# Side-chain changes in a minibinder for A-type ATP synthase subunit F

The target was A-type ATP synthase subunit F.

Target sequence: MEIAIVGTPEFTLGFQLAGIMRLHNPESIEETGNVLRTMLEEDEVGIIVIDAAELTRLPDKLRQRLSDSISPTVLGIGTEEDNTLRESIKSALGVDLWK

Starting binder sequence: ALRQLQRLARRLEKAIRQLDAIKPDISPSKYRFFLRILRIHLRAARFLIRMKKGPGALSEAKAQIFVRAFGKQVEDLEIGVNELRRRVAAAKS

This is the structural model for those sequences.
């Protein structure tokens, strides 16, 4: 099983230099969605790493599929205050624990 | 990085046990939300541990990036689970 990195060339470059070979550089949110849908149907990818900001821009139905996926496992990595996980926890609990 | 990933996996396992302990006292939807996300992160941590142990599959530099990003998410999940535990404890006092 492989790790796949999805993002801009800037996001994926560090992973490439560290030796991860499966990199996708989609140029639009529509193309990002298509790449992700393809990888959800493959048996070769174990983990998808994606910029967390991209996850927030995806259609809700696709985001749910990614969240539910066991193989591949989808991880959002944020570089700043863009925290999809915190927003999800705030929604589930009805309180902002990071205020 | 391997030791740090292993520690993150143990923290996730602990959080799952803590969540399971309060399952009867919280709504099924909150239980399913946290359980699903915790298990996804645990599986990812175990996968990264396997990749780090493999021959050259995950460099130390890249593993440290995952450790940092994972660590922030695990911390946030622990905060969420601990809030549920606090609510359960408060309801019983």

All structures and effects described here came from comparing computed models, and none was measured.

## Candidate 1

Making F34->W and F66->M together in the starting binder was predicted to diminish binding. F34, in helix 2, had rested on target I89 and L93, and F66, in helix 3, on target F15, V49 and I77. The candidate could not be placed reliably on the target, so neither change could be singled out.

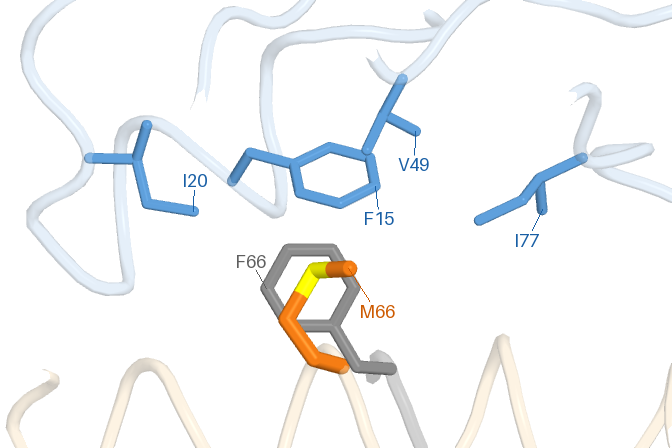
F66->M, with the old side chain in gray, the new one in orange and target F15, I20, V49 and I77 in blue. Dashes in these pictures mark polar contacts in a single prediction; the text counts only contacts that most of the models share.

## Candidate 2

With F66->E alone, predicted binding was weaker than for the starting design. No dependable complex emerged, but the phenylalanine had sat among nonpolar target residues, where burying a charged carboxylate would probably be costly.

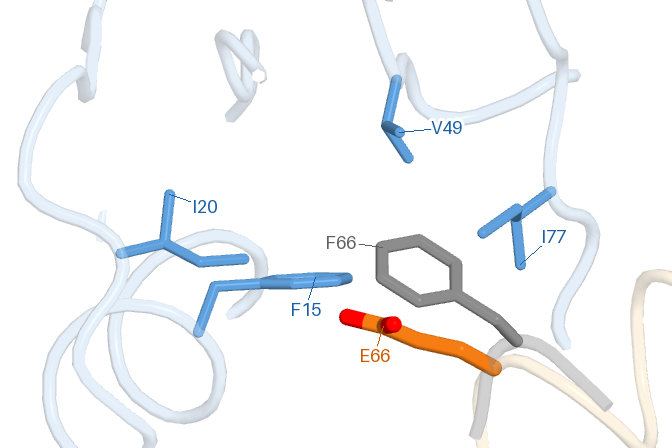
F66->E laid onto the earlier design's pose, near target F15, I20, V49 and I77.

## Candidate 3

A candidate carrying F66->I and D76->I was predicted to bind worse than the start. Binder D76, in helix 3, had formed a salt bridge with target R86 and a hydrogen bond to target W98. Isoleucine can make neither, though losing the ring at position 66 may also have mattered. The new contacts were uncertain.

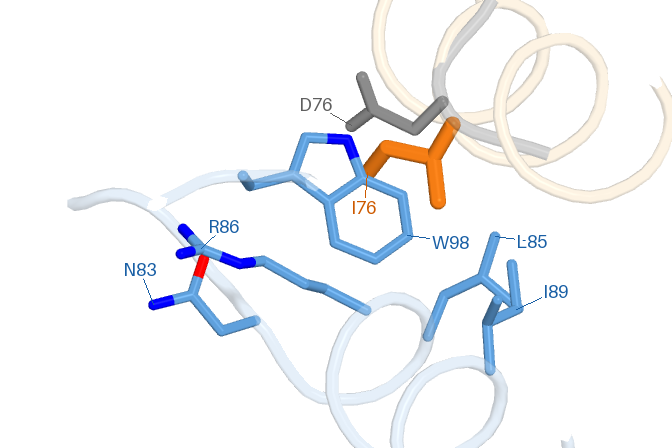
D76->I beside target L85, R86, I89 and W98.

## Candidate 4

The helix 2 change A44->V weakened predicted binding. The alanine had lain against target L75. The candidate's position was unresolved, but valine's extra bulk may not have fitted there, and its branched side chain is also less suited to a helix.

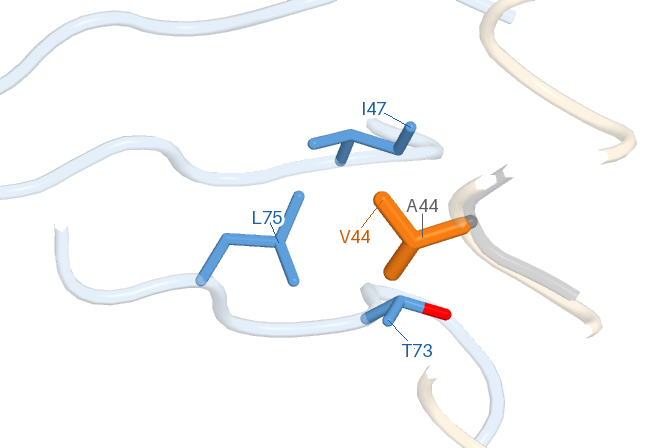
A44->V laid onto the earlier design's pose, near target I47, T73 and L75.

## Candidate 5

When F33->W was paired with F34->L, predicted binding was weaker. These helix 2 phenylalanines had together covered target S88, I89, A92 and L93. Enlarging one ring and removing the other may have spoiled the fit to that target helix, although the model was too uncertain to show it.

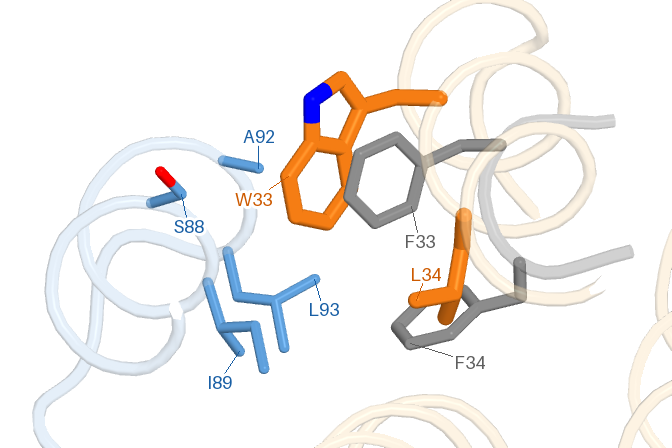
F33->W and F34->L beside target S88, I89, A92 and L93.

## Candidate 6

Together, M51->V and G80->I were predicted to diminish binding, leaving the start as the best design so far. Binder M51 had only grazed target M1 and I3, while binder G80 lay just within reach of target I89, L93 and L97. No trustworthy pose resulted. Sparse contact around a glycine need not mean there is room for a large side chain.

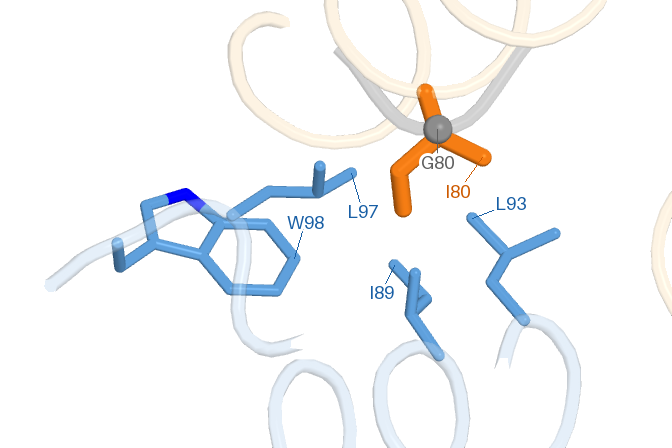
G80->I laid onto the earlier design's pose, near target I89, L93, L97 and W98.

## Candidate 7

F47->Y, in helix 2, was predicted to boost binding. The tyrosine kept the ring's contacts with target M1, G46 and I47 but lost the one with I3. Elsewhere, binder R36 gained a hydrogen bond to target S67, and binder K62 met target G19 and bonded to its backbone. A hydroxyl may suit this site near the target's N-terminus, though the local contacts did not explain the gain. The change was carried forward.

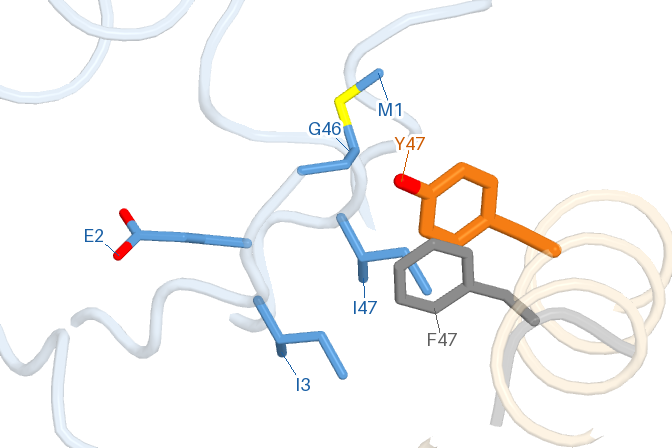
F47->Y beside target M1, E2, I3, G46 and I47.

## Candidate 8

Adding F33->L and F66->Y to the new best design so far weakened predicted binding. Binder F33 had covered target S88, I89 and A92, and binder F66 had nestled among target I3, F15, I20 and V49. With no reliable structure, reduced coverage at 33 and a buried hydroxyl at 66 both remained possible causes.

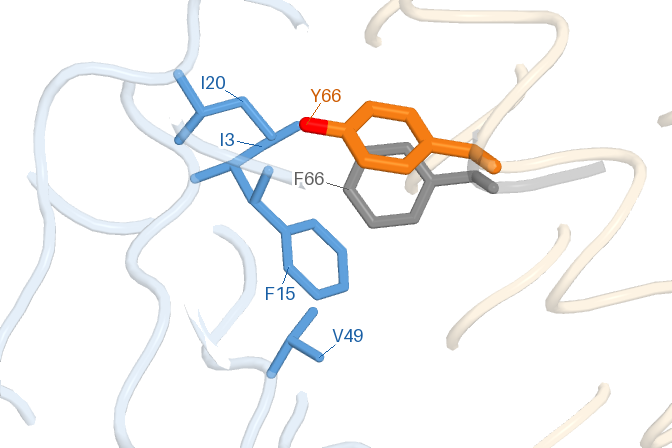
F66->Y laid onto the earlier design's pose, near target I3, F15, I20 and V49.

## Candidate 9

With K30->W and F33->W, the binder was predicted to bind worse. Its K30 had leaned on target L93, about a helical turn from binder F33. Two bulky indoles may have crowded the target helix, but where they would sit was unclear.

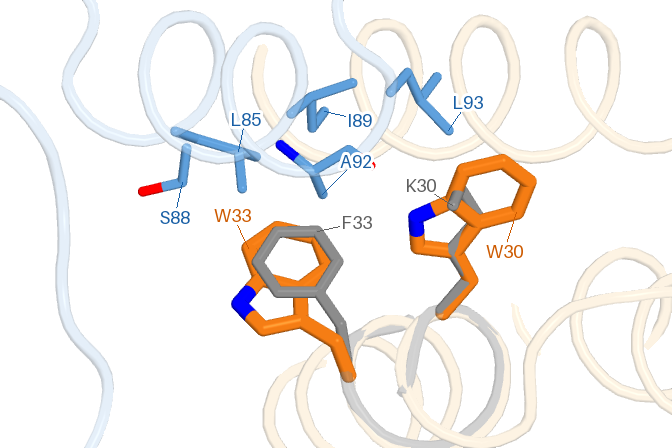
K30->W and F33->W laid onto the earlier design's pose, near target S88, I89, A92 and L93.

## Candidate 10

Predicted binding fell after R43->K and Q73->G. Binder R43 had only brushed target S67, S69 and T73, whereas binder Q73 had touched target I77 and L85 and hydrogen-bonded to the backbone of G76. Glycine removes that side chain and tends to loosen a helix, a plausible cost that the uncertain model could not confirm.

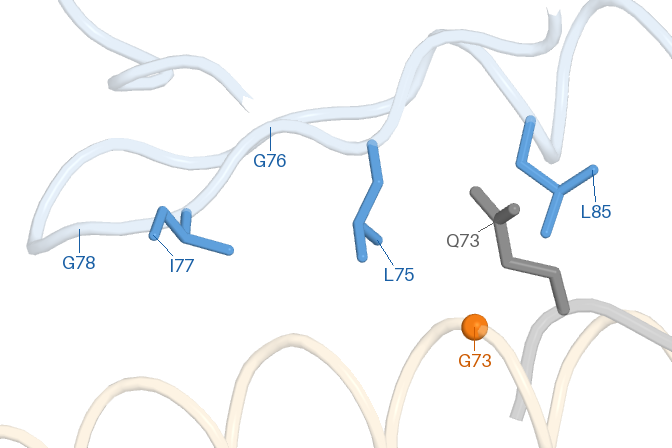
Q73->G beside target L75, G76, I77 and L85.

## Candidate 11

On its own, K30->W made predicted binding much weaker. The complex was poorly defined, but a flexible lysine may lie along target L93 more easily than a rigid indole. The contacts did not explain why the drop was larger than in candidate 9, which included the same change.

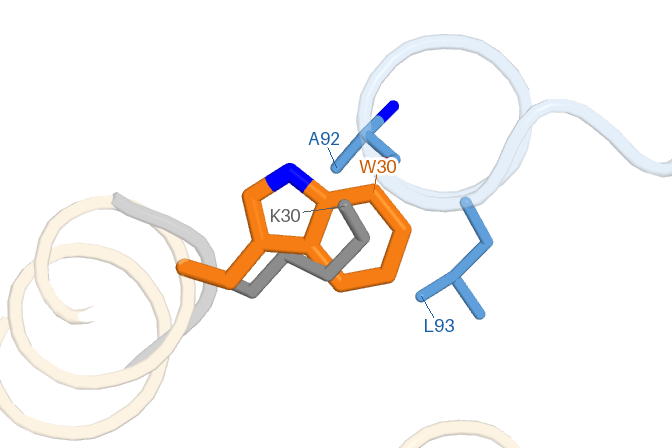
K30->W laid onto the earlier design's pose, near target A92 and L93.

## Candidate 12

The combination of R43->S and E83->A was predicted to diminish binding. Binder E83, in helix 3, had pressed against target L93 and L97, a reminder that charged residues have carbon stems that can pack. Both changes shortened side chains and may have given up contact, though no clear binding mode emerged.

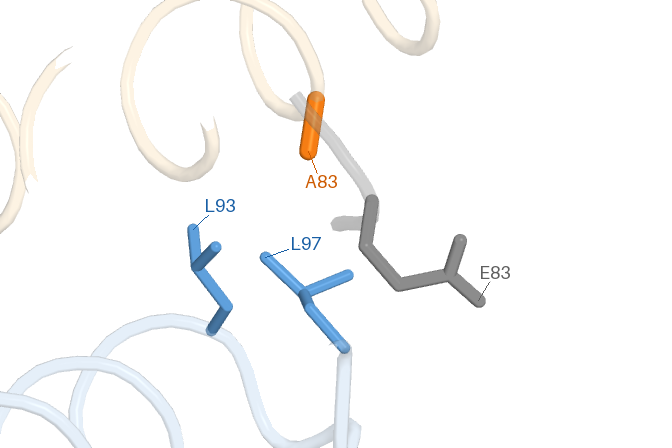
E83->A beside target L93 and L97.

## Candidate 13

Q73->I gave a candidate predicted to bind worse than the best design so far. The glutamine had reached the backbone of target G76, near I77 and L85, and the isoleucine's contacts could not be established. A polar side chain may be easier to accommodate beside that backbone, despite the nonpolar neighbors.

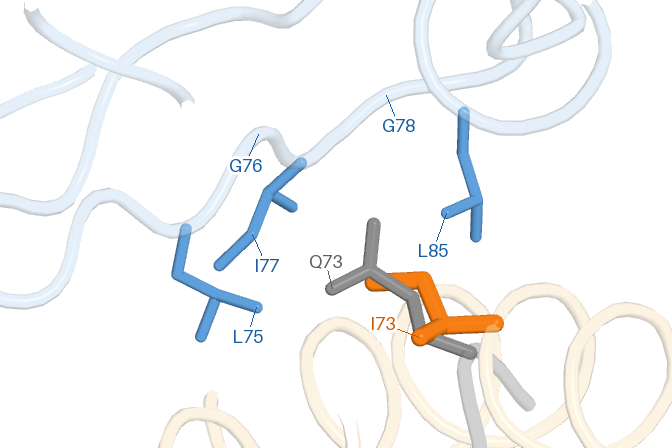
Q73->I beside target L75, G76, I77 and L85.

## Candidate 14

With F33->V and R87->F, predicted binding was far weaker. Binder R87, late in helix 3, had touched target L93 and hydrogen-bonded to its backbone. A phenylalanine side chain cannot make that bond, and valine at 33 offers less surface to target S88, I89 and A92. Either loss could have contributed, and the candidate's placement was unreliable.

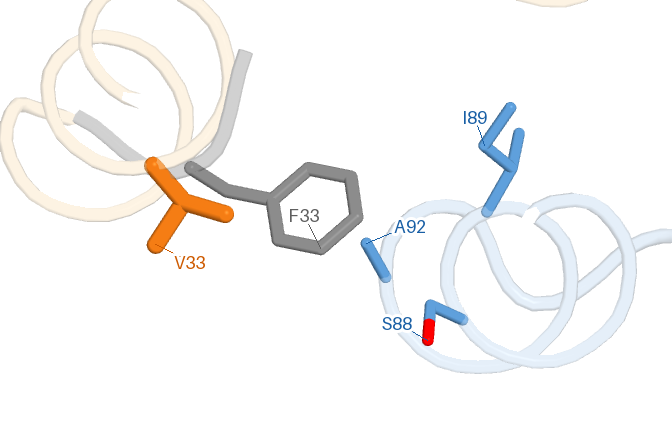
F33->V laid onto the earlier design's pose, near target S88, I89 and A92.

## Candidate 15

G54->E and K62->A together were predicted to boost binding greatly. In the binder's loop, G54 had made no lasting contact, whereas E54 lay against target M1. In helix 3, K62 had touched target A18, G19 and I20 and bonded to the G19 backbone, while A62 touched only I20.

Binder M51 also settled against target M1, and binder Y47 and S59 gained hydrogen bonds to the backbones of target G46 and A18, respectively, although binder I65 lost contact with A18. A longer side chain at 54 and a smaller one at 62 may have seated this end of the binder better. Both changes were kept, with their separate contributions unknown.

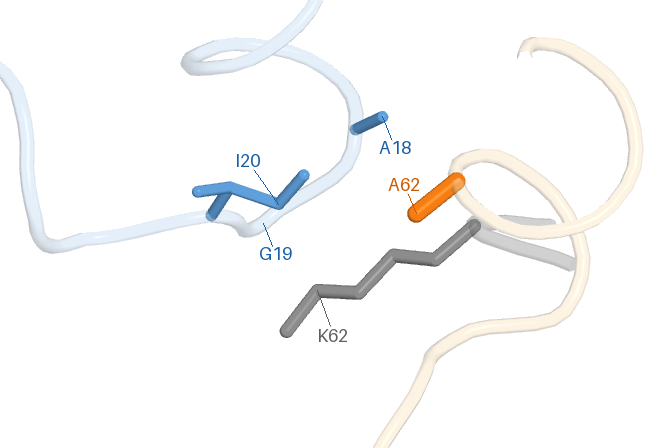
K62->A beside target A18, G19 and I20.

## Candidate 16

Applied to that design, Y47->A left predicted binding much weaker. The tyrosine had contacted target M1, G46 and I47 and hydrogen-bonded to the backbones of E2 and G46. Alanine reached only target I47. Binder E54 also lost target M1, and binder K72 lost a salt bridge to target E80. The ring and its hydroxyl appeared to anchor this region.

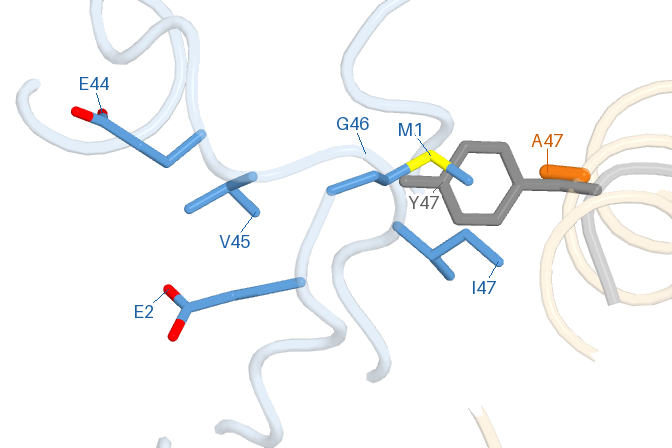
Y47->A beside target M1, E2, G46 and I47.

## Candidate 17

Two helix 3 changes, F70->I and Q73->D, made predicted binding stronger than for candidate 15. Binder I70 retained the contact with target L75, and D73 retained that with target L85 while losing the hydrogen bond to G76, which was evidently dispensable here. Binder I40 and F66 gained contact with target L75, and binder R43 with target T73, although the salt bridge from binder K72 to target E80 was lost. The smaller side chains may have let their neighbors close in. Both were carried forward.

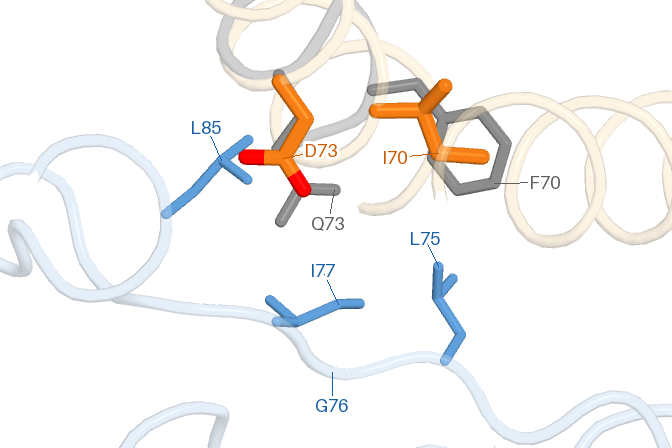
F70->I and Q73->D beside target L75, G76, I77 and L85.

## Candidate 18

With F33->Y and A62->Y added, the binder was predicted to bind far worse. Y33 kept the old ring's contacts and added hydrogen bonds to target S88 and the I89 backbone. Y62 reached target F15 and A18 as well as I20. However, binder R43 lost its packing and hydrogen bond with target T73, and binder Y47 lost its bond to the target E2 backbone. The larger side chains may have gained local contacts by shifting the rest of the interface.

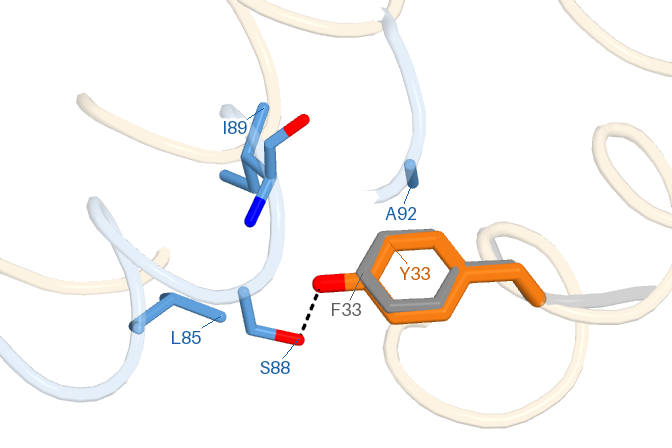
F33->Y beside target L85, S88, I89 and A92.

## What the predictions favored

Candidate 17 was the best design overall and was predicted to bind far better than the start. It carried F47->Y, G54->E, K62->A, F70->I and Q73->D.

Final binder sequence: ALRQLQRLARRLEKAIRQLDAIKPDISPSKYRFFLRILRIHLRAARYLIRMKKEPGALSEAAAQIFVRAIGKDVEDLEIGVNELRRRVAAAKS

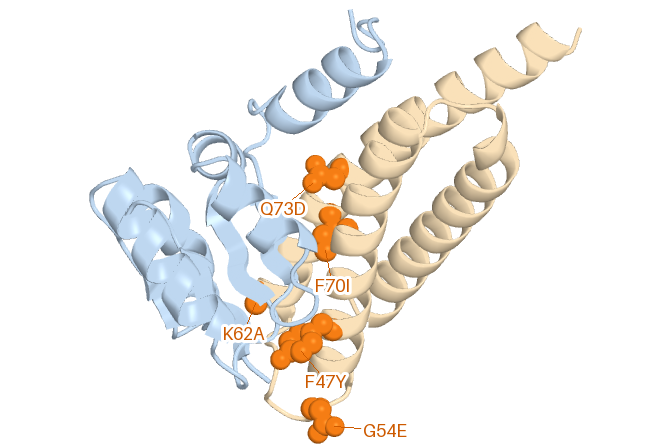
The whole final complex, with the target in pale blue, the binder in pale orange and the side chains that differ from the start as orange spheres.

The predictions favored a largely nonpolar face on binder helices 2 and 3. Phenylalanine suited position 66, amid target I3, F15, I20, V49, L75 and I77, and positions 33 and 34, against the target helix from S88 to L93, although those two were only changed in combinations. Position 47 did best with tyrosine, which offered both a ring to pack near target M1 and a hydroxyl for the target backbone.

Around that face, the favored design kept lysine at 30 against target L93, aspartate at 76 paired with target R86 and W98, and arginine at 87 bonded to the target L93 backbone. Alanine was preferred to valine at 44. Glutamate at 54 with alanine at 62, and isoleucine at 70 with aspartate at 73, were favored as pairs.

The predictions argued against a negative charge at 66, removal of the ring at 47, tryptophan at 30 and isoleucine at 73. They also disfavored adding tyrosines at 33 and 62 together, where new local contacts came with losses elsewhere.